The target is a putative transcriptional regulator from Actinomycetes.

Target sequence: MVKPTRVTNSIRALRYTRDEMTQAELAKRIGVTRQTVIAIEQGRYSPSLELAFQIAHVLGVPLDDVFQYPGEEK

Starting nanobody sequence: QLQLVESGGGLVQAGGSLRLSCTASGSIGNAGWFRQGPGKEREFVAYILRGTGSTYYADSVKGRFTISRDNAKNTLYLQMNSLKSEDTAVYYCAADYRSGGILEYVWGKGTRVTVSS

Co-folded model of the target and the binder:
């Protein structure tokens, strides 16, 4: 069982600011499955460094707006 | 379960201003405002990120609306200036939060804003 990551992310929020981009559409653009995007959003899977930059690039925002560490789970 | 309660809606003349508040029953993560006009689908208005404080706006409200938050009060604000009749809608706040390690997303019940000419 994969431990939850301590990195938090704002992918869901940022997708809304990008014409309500769906998880499926994000997945297609970055070359992963929709289930992988869901797992990343939920914090159950940390993307590779390259994938993290791809997400930021596709969303058109700085990496620091996409992912934060340490993330607070409170 | 986390609850969000909006307030500050009402009737206002075009060109006027309103300030909406959204008070959460606990700590919230990324949060924003959406609206649903008569006969329309709910649409994004503004968002503010907890971590960086970065703000994002729909093109239709840029320059007129300002989102802010007060994390100590678990409260989200939307300052709406230069209101137009097309801003008439029920305004909803939405936020994410973690409960038992699960990222949850919650919506308020909405507050009505009516802009008269």
């Amino acid at each position: 069982m994969v431990k939850p990551t301590r990195v938090t992310n704002s992918i869901r929020a940022l997708r809304y600011t990008r014409d309500e981009m769906t998880q499926a559409e994000l997945a297609k653009r970055i070359g992963v499955t929709r289930q992988t995007v869901i797992a990343i959003e939920q914090g159950r899977y940390s993307p590779s460094l390259e994938l993290a930059f791809q997400i930021a690039h596709v969303l058109g925002v700085p990496l620091d707006d996409v992912f934060q560490y340490p993330g607070e789970e409170k | 379960q986390l609850q969000l309660v909006e307030s500050g809606g009402g009737l206002v003349q075009a060109g006027g201003s309103l300030r909406l508040s959204c008070t959460a029953s606990g700590s919230i993560g990324n949060a924003g405002w959406f609206r649903q006009g008569p006969g329309k689908e709910r649409e994004f208005v503004a968002y503010i990120l907890r971590g960086t404080g970065s703000t994002y706006y729909a093109d239709s409200v840029k320059g007129r609306f300002t989102i802010s938050r007060d994390n100590a009060k678990n409260t989200l604000y939307l300052q709406m200036n230069s209101l137009k009749s097309e801003d008439t809608a029920v305004y909803y706040c939405a936020a994410d939060y973690r409960s038992g390690g699960i990222l949850e997303y919650v919506w308020g019940k909405g507050t009505r804003v009516t802009v008269s000419s």

All structures and binding effects here are model predictions, and experiments might show something different.

## Round 1: position 102

What does I102Y do to the starting binder?

Result: Predicted binding is about the same, so the start remains the working design. Ile102 only grazes target Gln42 and Arg44, while the larger tyrosine rests against target Pro4 and Arg44. Contacts also form with target Arg6 and Thr8, and binder Thr52 loses its packing against target Asp65. The added contact brings no clear benefit.

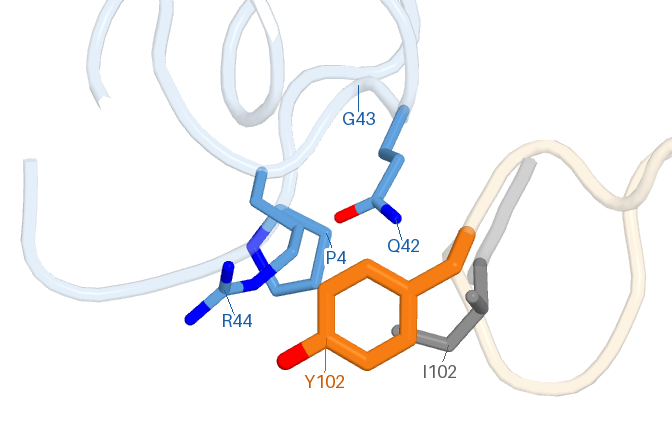
I102Y near target Pro4, Gln42 and Arg44, with the old binder laid onto the new pose, the old side chain gray, the new one orange and target residues blue. The close-ups each come from a single predicted structure, whose polar contacts are dashed; some don't hold up in repeat predictions, and the text doesn't count them.

## Round 2: positions 27, 49 and 51

How does S27G/L49F/G51S fare?

Result: Predicted binding is weaker, and the swaps are dropped. In the working design, Leu49 sits against target Ser10 and Asp65, while binder Ser27 and Gly51 hardly reach the target. Phenylalanine may be too bulky at 49, but the variant cannot be placed reliably and no swap can be singled out.

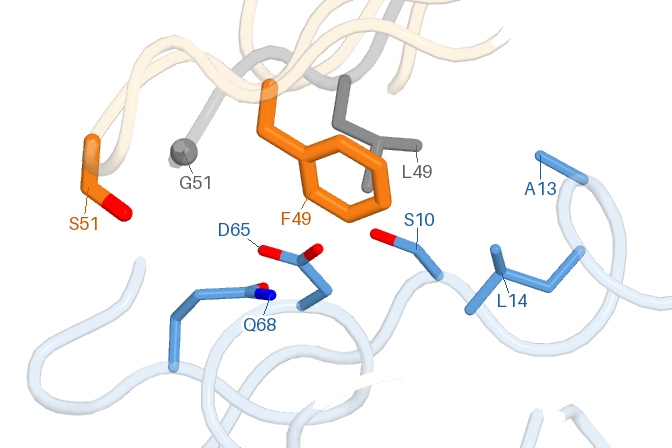
L49F/G51S near target Ser10, Asp65 and Gln68.

## Round 3: positions 56, 101 and 105

What follows from Y56V/G101A/Y105T?

Result: A predicted loss leaves the working design unchanged. Binder Tyr56 lies against target Leu14, Thr17 and Val61 and hydrogen-bonds to Asp65. Binder Tyr105 leans on target Arg12, and binder Gly101 has no regular partner. Shorter side chains may fail to cover the surface the rings did, though there is no dependable pose to check.

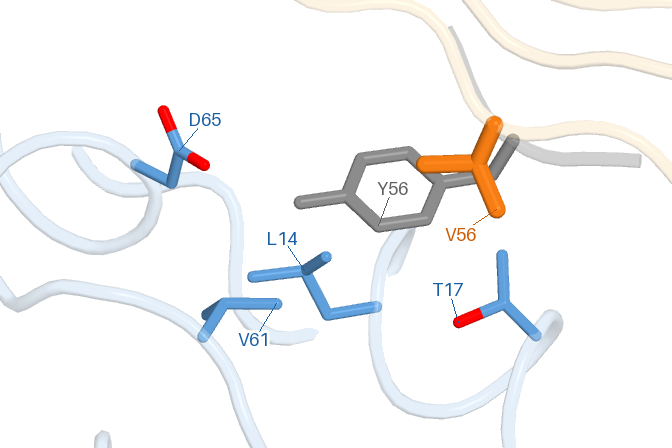
Y56V beside target Leu14, Thr17, Val61 and Asp65.

## Round 4: positions 30, 49 and 98

What is the effect of N30S/L49R/R98Q?

Result: Predicted binding is much weaker, and none of the swaps stays. They alter Asn30, which hydrogen-bonds to target Ser10, its interface neighbour Leu49, and the peripheral Arg98. Arginine at 49 might seem suited to target Asp65, but the variant's placement is too uncertain to show a pairing or explain the loss.

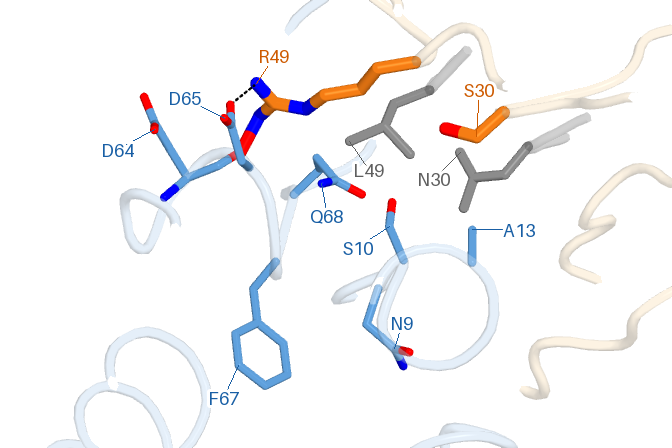
N30S/L49R near target Ser10, Ala13 and Asp65.

## Round 5: position 105

Does Y105Q make a difference?

Result: Predicted binding is essentially unchanged, and the working design keeps tyrosine. Glutamine lies along target Arg12 as the ring did, although binder Thr52 eases away from target Asp65. Position 105 apparently does not need an aromatic side chain.

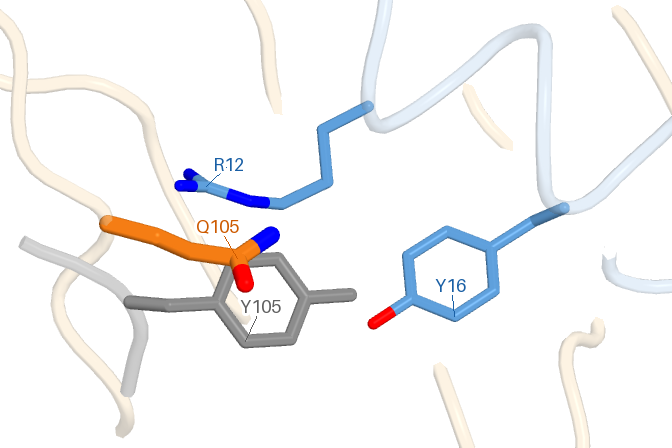
Y105Q beside target Arg12 and Tyr16.

## Round 6: position 103

What happens with L103Q?

Result: Predicted binding is stronger, and this becomes the working design. Leu103 hydrogen-bonds to target Gln42 through its backbone. Glutamine keeps a backbone bond, nestles against Gln42 and adds hydrogen bonds to target Asn9, including its backbone. Binder Arg98 also settles against target Thr8. The amide probably suits this polar patch because it can donate and accept hydrogen bonds, which leucine's side chain cannot.

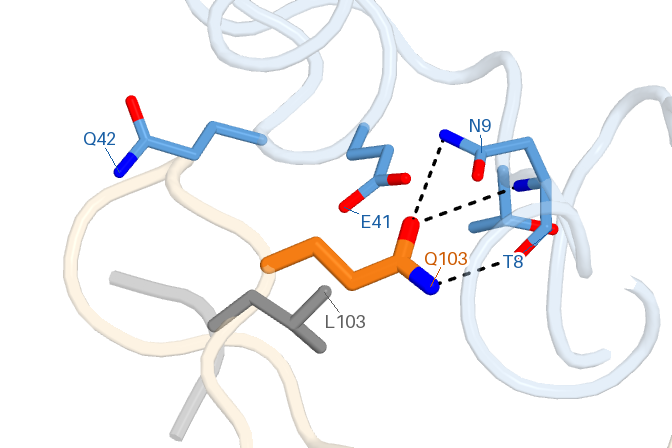
L103Q among target Thr8, Asn9, Glu41 and Gln42.

## Round 7: positions 29, 56 and 103

How does the binder respond to G29V/Y56D/Q103H?

Result: The predicted loss is large, and the swaps are discarded. No trustworthy pose emerges, so any explanation is tentative. Asp56 replaces a ring with a negative charge near target Asp65, and histidine may not reproduce glutamine's bonds to target Asn9. Binder Gly29 has no consistent contact to lose, though valine could strain its loop.

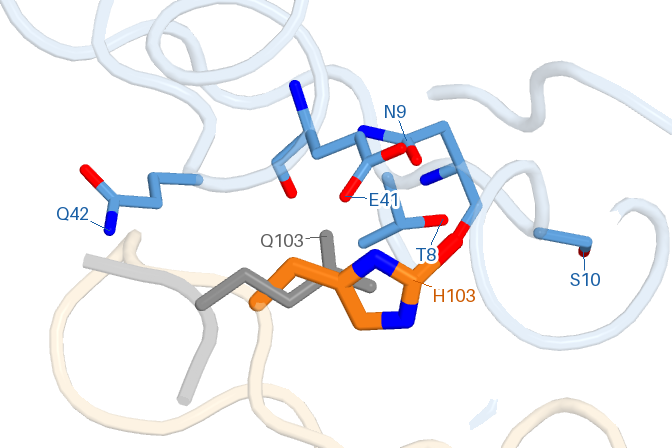
Q103H near target Thr8, Asn9 and Gln42.

## Round 8: positions 30, 51 and 105

What comes of N30D/G51S/Y105E?

Result: This is a predicted gain, and all three swaps join the working design. Glu105 forms a salt bridge with target Arg12 and a hydrogen bond to target Tyr16, and binder Asp96 also pairs with Arg12. Asp30 retains the bond to target Ser10 and meets target Ala13, but lacks asparagine's bond to the backbone of target Asn9. Ser51 reaches target Gln68.

Elsewhere, binder Phe44 and Tyr47 gain contacts while Leu49 and Thr52 lose some. Charge pairing around Arg12 is a plausible cause of the gain, but the swaps' contributions cannot be separated.

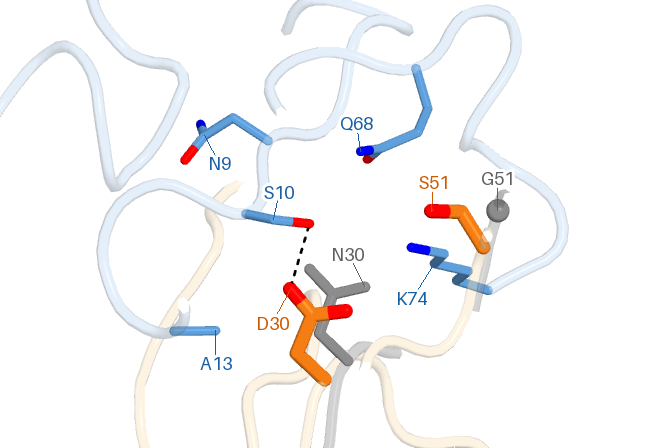
N30D/G51S near target Asn9, Ser10, Ala13 and Gln68.

## Round 9: positions 98 and 104

Where does R98L/E104N lead?

Result: Predicted binding is stronger, and both swaps are carried forward. Leu98 gives up arginine's contacts with target Thr5 and Thr8 and merely brushes target Lys74. Asn104 skims target Arg12, where glutamate had no lasting contact. These changes do not explain the gain, which may be indirect: binder Ile102 now meets target Pro4, and binder Gln103 gains hydrogen bonding to target Asn9.

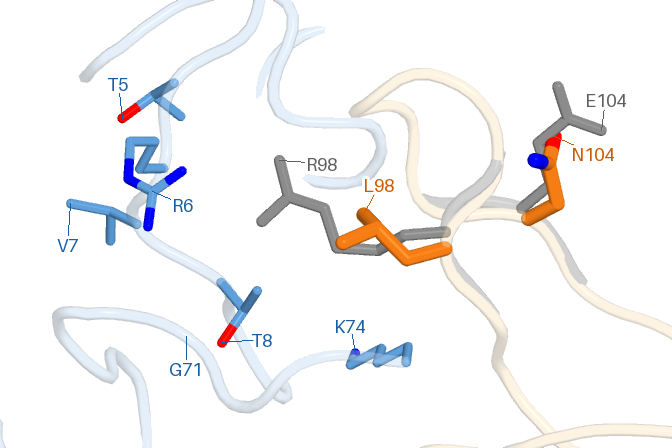
R98L/E104N near target Thr5, Thr8 and Lys74.

## Round 10: positions 30 and 105

How does D30S/E105Q compare?

Result: It brings a large predicted loss and is not kept. Ser30 loses aspartate's hydrogen bond to target Ser10 and its contact with Ala13. Gln105 hydrogen-bonds to target Arg12, but the salt bridge and the bond to target Tyr16 are gone. Binder Phe44 and Tyr47 also lose contacts, and renewed bonds to target Asp65 do not compensate. One or both carboxylates probably matter.

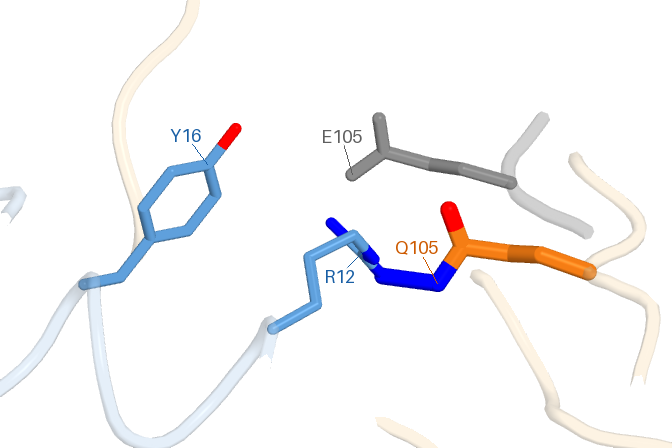
E105Q beside target Arg12 and Tyr16.

## Round 11: positions 30, 51 and 103

What does D30N/S51V/Q103L change?

Result: Predicted binding is far weaker, so the working design stands. Asn30 still bonds to target Ser10 but fits less closely, and Val51 keeps the contact with target Gln68. Leu103 loses the hydrogen bonds to target Asn9 and Gln42. Round 6 suggests that this reversal accounts for at least part of the loss.

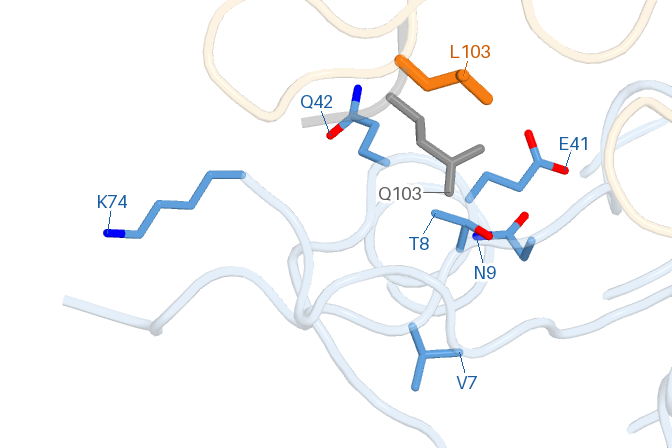
Q103L among target Thr8, Asn9, Glu41 and Gln42.

## Round 12: positions 30, 47 and 56

What about D30I/Y47T/Y56F?

Result: The set is dropped after a large predicted loss. Isoleucine's side chain cannot hydrogen-bond to target Ser10, threonine lacks the ring that Tyr47 lays against target Ala13 and Tyr16, and Phe56 lacks tyrosine's hydroxyl. Without a reliable pose, it is unclear which matters most.

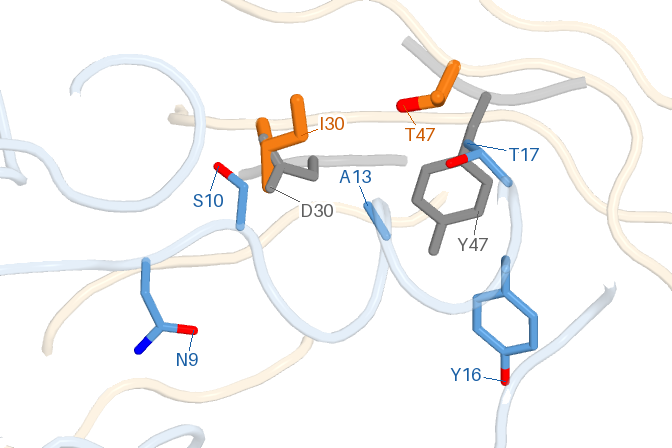
D30I/Y47T near target Ser10, Ala13 and Tyr16.

## Round 13: position 97

Does Y97R affect the prediction?

Result: Predicted binding is much weaker, and tyrosine stays. Neither side chain makes sustained contact with the target. Binder Ile102 slips off target Gln42 while binder Leu49 meets target Ser10, which hardly explains so large a loss. Tyr97 may help shape the loop carrying binder Asp96, Gln103 and Glu105.

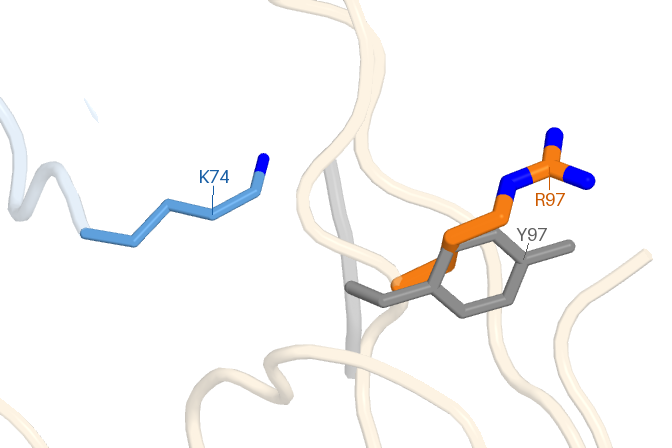
Y97R shown with target Lys74.

## Round 14: position 49

How does L49N turn out?

Result: There is a large predicted loss, so leucine is retained. Leu49 only lightly contacts target Ser10, Ala13, Leu14 and Asp65, whereas asparagine hydrogen-bonds to Ser10 and the Asp65 backbone. Binder Arg50 and Tyr56 gain contacts too, but binder Asp30 and Tyr47 lose their packing against target Ala13 and Tyr16, respectively. The new bonds may not repay that poorer fit or the cost of stripping water from an amide.

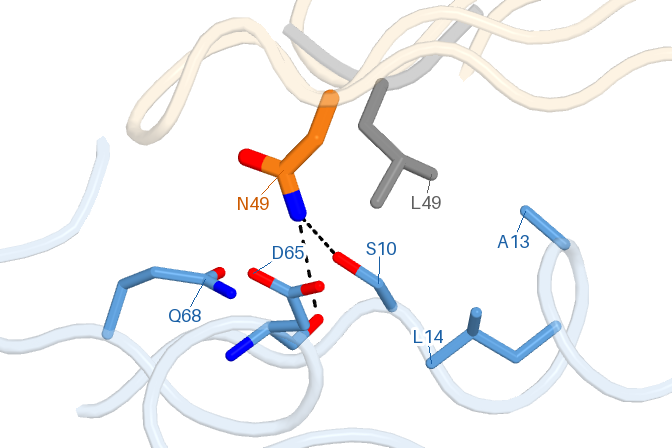
L49N among target Ser10, Ala13, Leu14 and Asp65.

## Round 15: positions 30, 47 and 56

What does D30T/Y47K/Y56V do?

Result: Predicted binding is far weaker, and nothing is carried forward. The swaps remove the carboxylate beside target Ser10 and the rings covering target Ala13, Leu14, Tyr16 and Thr17. Charged lysine and short valine may suit that helix poorly, though the variant has no well-defined placement to confirm it.

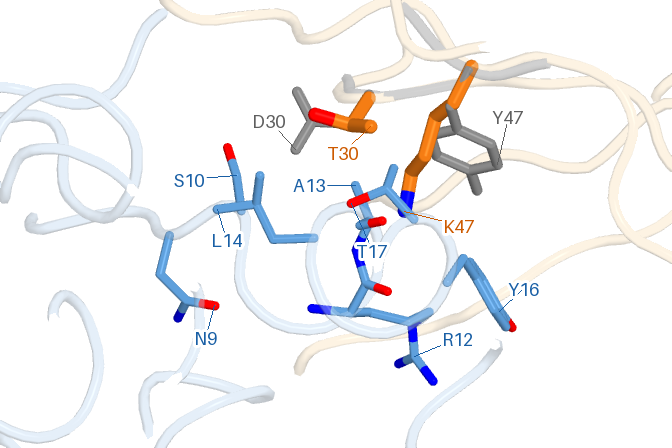
D30T/Y47K near target Ser10, Ala13 and Tyr16, with the variant laid onto the earlier design's pose.

## Round 16: positions 27, 56 and 96

What is the outcome of S27Q/Y56N/D96E?

Result: It is a predicted loss, and the working design stays. Binder position 27 remains out of steady contact, and Glu96 preserves the salt bridge with target Arg12. Asn56 still meets target Thr17 but no longer reaches Leu14. That lost hydrophobic contact is a likely cause, though the swap is not tested alone.

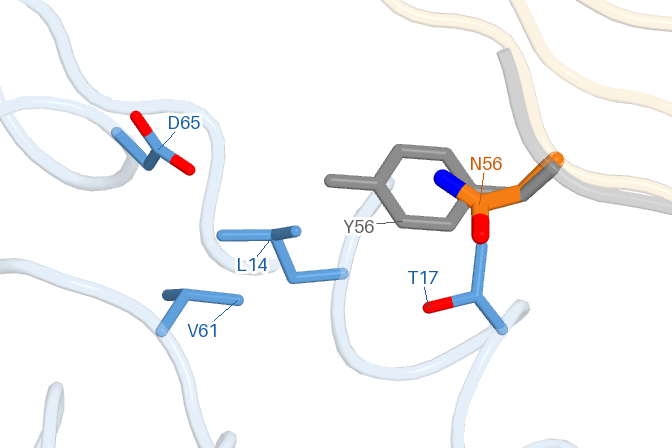
Y56N beside target Leu14, Thr17, Val61 and Asp65.

## Round 17: positions 27 and 30

How does S27Y/D30T perform?

Result: Predicted binding is much weaker, and the pair is set aside. Tyr27 gains a contact with target Glu72. Thr30 keeps the hydrogen bond to target Ser10 but loses Ala13, while binder Phe44 and Tyr47 let go of target Glu20 and Tyr16, respectively. New contacts with target Asp64 and Asp65 do not make up for this, suggesting a shift to a less favorable fit.

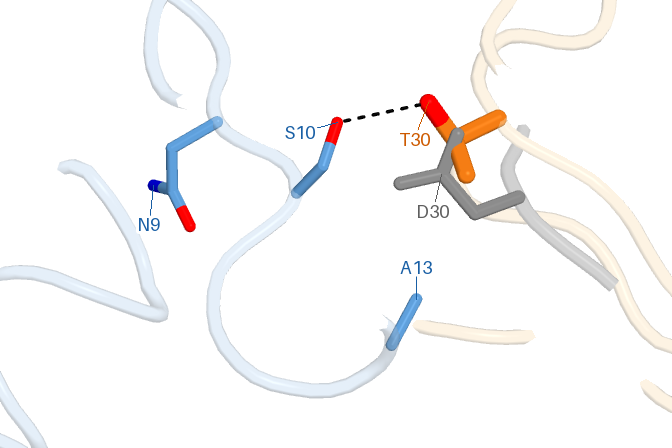
D30T beside target Asn9, Ser10 and Ala13.

## Which design is best overall?

The working design from round 9 is best, carrying N30D/G51S/R98L/L103Q/E104N/Y105E. Its predicted binding is much stronger than the start's, and its interface is modelled with moderate confidence.

Final sequence: QLQLVESGGGLVQAGGSLRLSCTASGSIGDAGWFRQGPGKEREFVAYILRSTGSTYYADSVKGRFTISRDNAKNTLYLQMNSLKSEDTAVYYCAADYLSGGIQNEVWGKGTRVTVSS

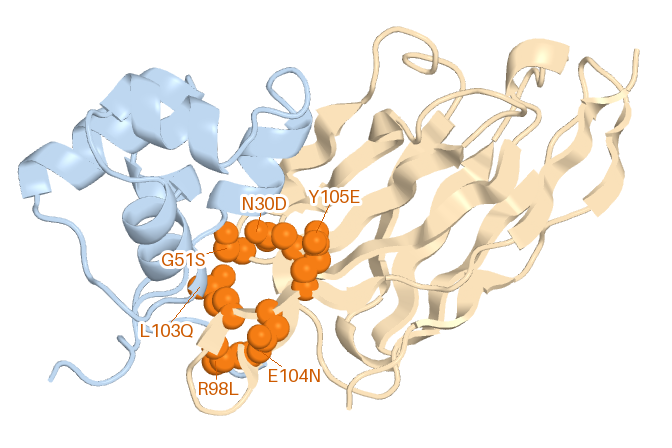
The final complex, with the target pale blue, the binder pale orange and the side chains that differ from the start as orange spheres.

## What does this target want from a binder?

With the nanobody numbered sequentially along its chain, the predictions favor glutamine at 103, bonding to target Asn9 and Gln42. This is the only gain traced to a single swap. They also favor acids at 96 and 105 around target Arg12, and aspartate at 30 against target Ser10 and Ala13, although that evidence comes from combined swaps. Binder Ser51, Leu98 and Asn104 likewise accompany predicted gains without individual proof.

In the favored design, the rings of binder Phe34, Phe44, Tyr47 and Tyr56 cover the target helix from Ala13 to Thr17, and binder Ile102 rests against target Pro4, Gln42 and Arg44.

The predictions argue against small or charged replacements at 47 and 56, again in combination, and against asparagine for Leu49 or arginine for Tyr97, even though those binder residues make little direct contact. Extra hydrogen bonds to target Asp65 appear to be a poor trade for the fit along the helix.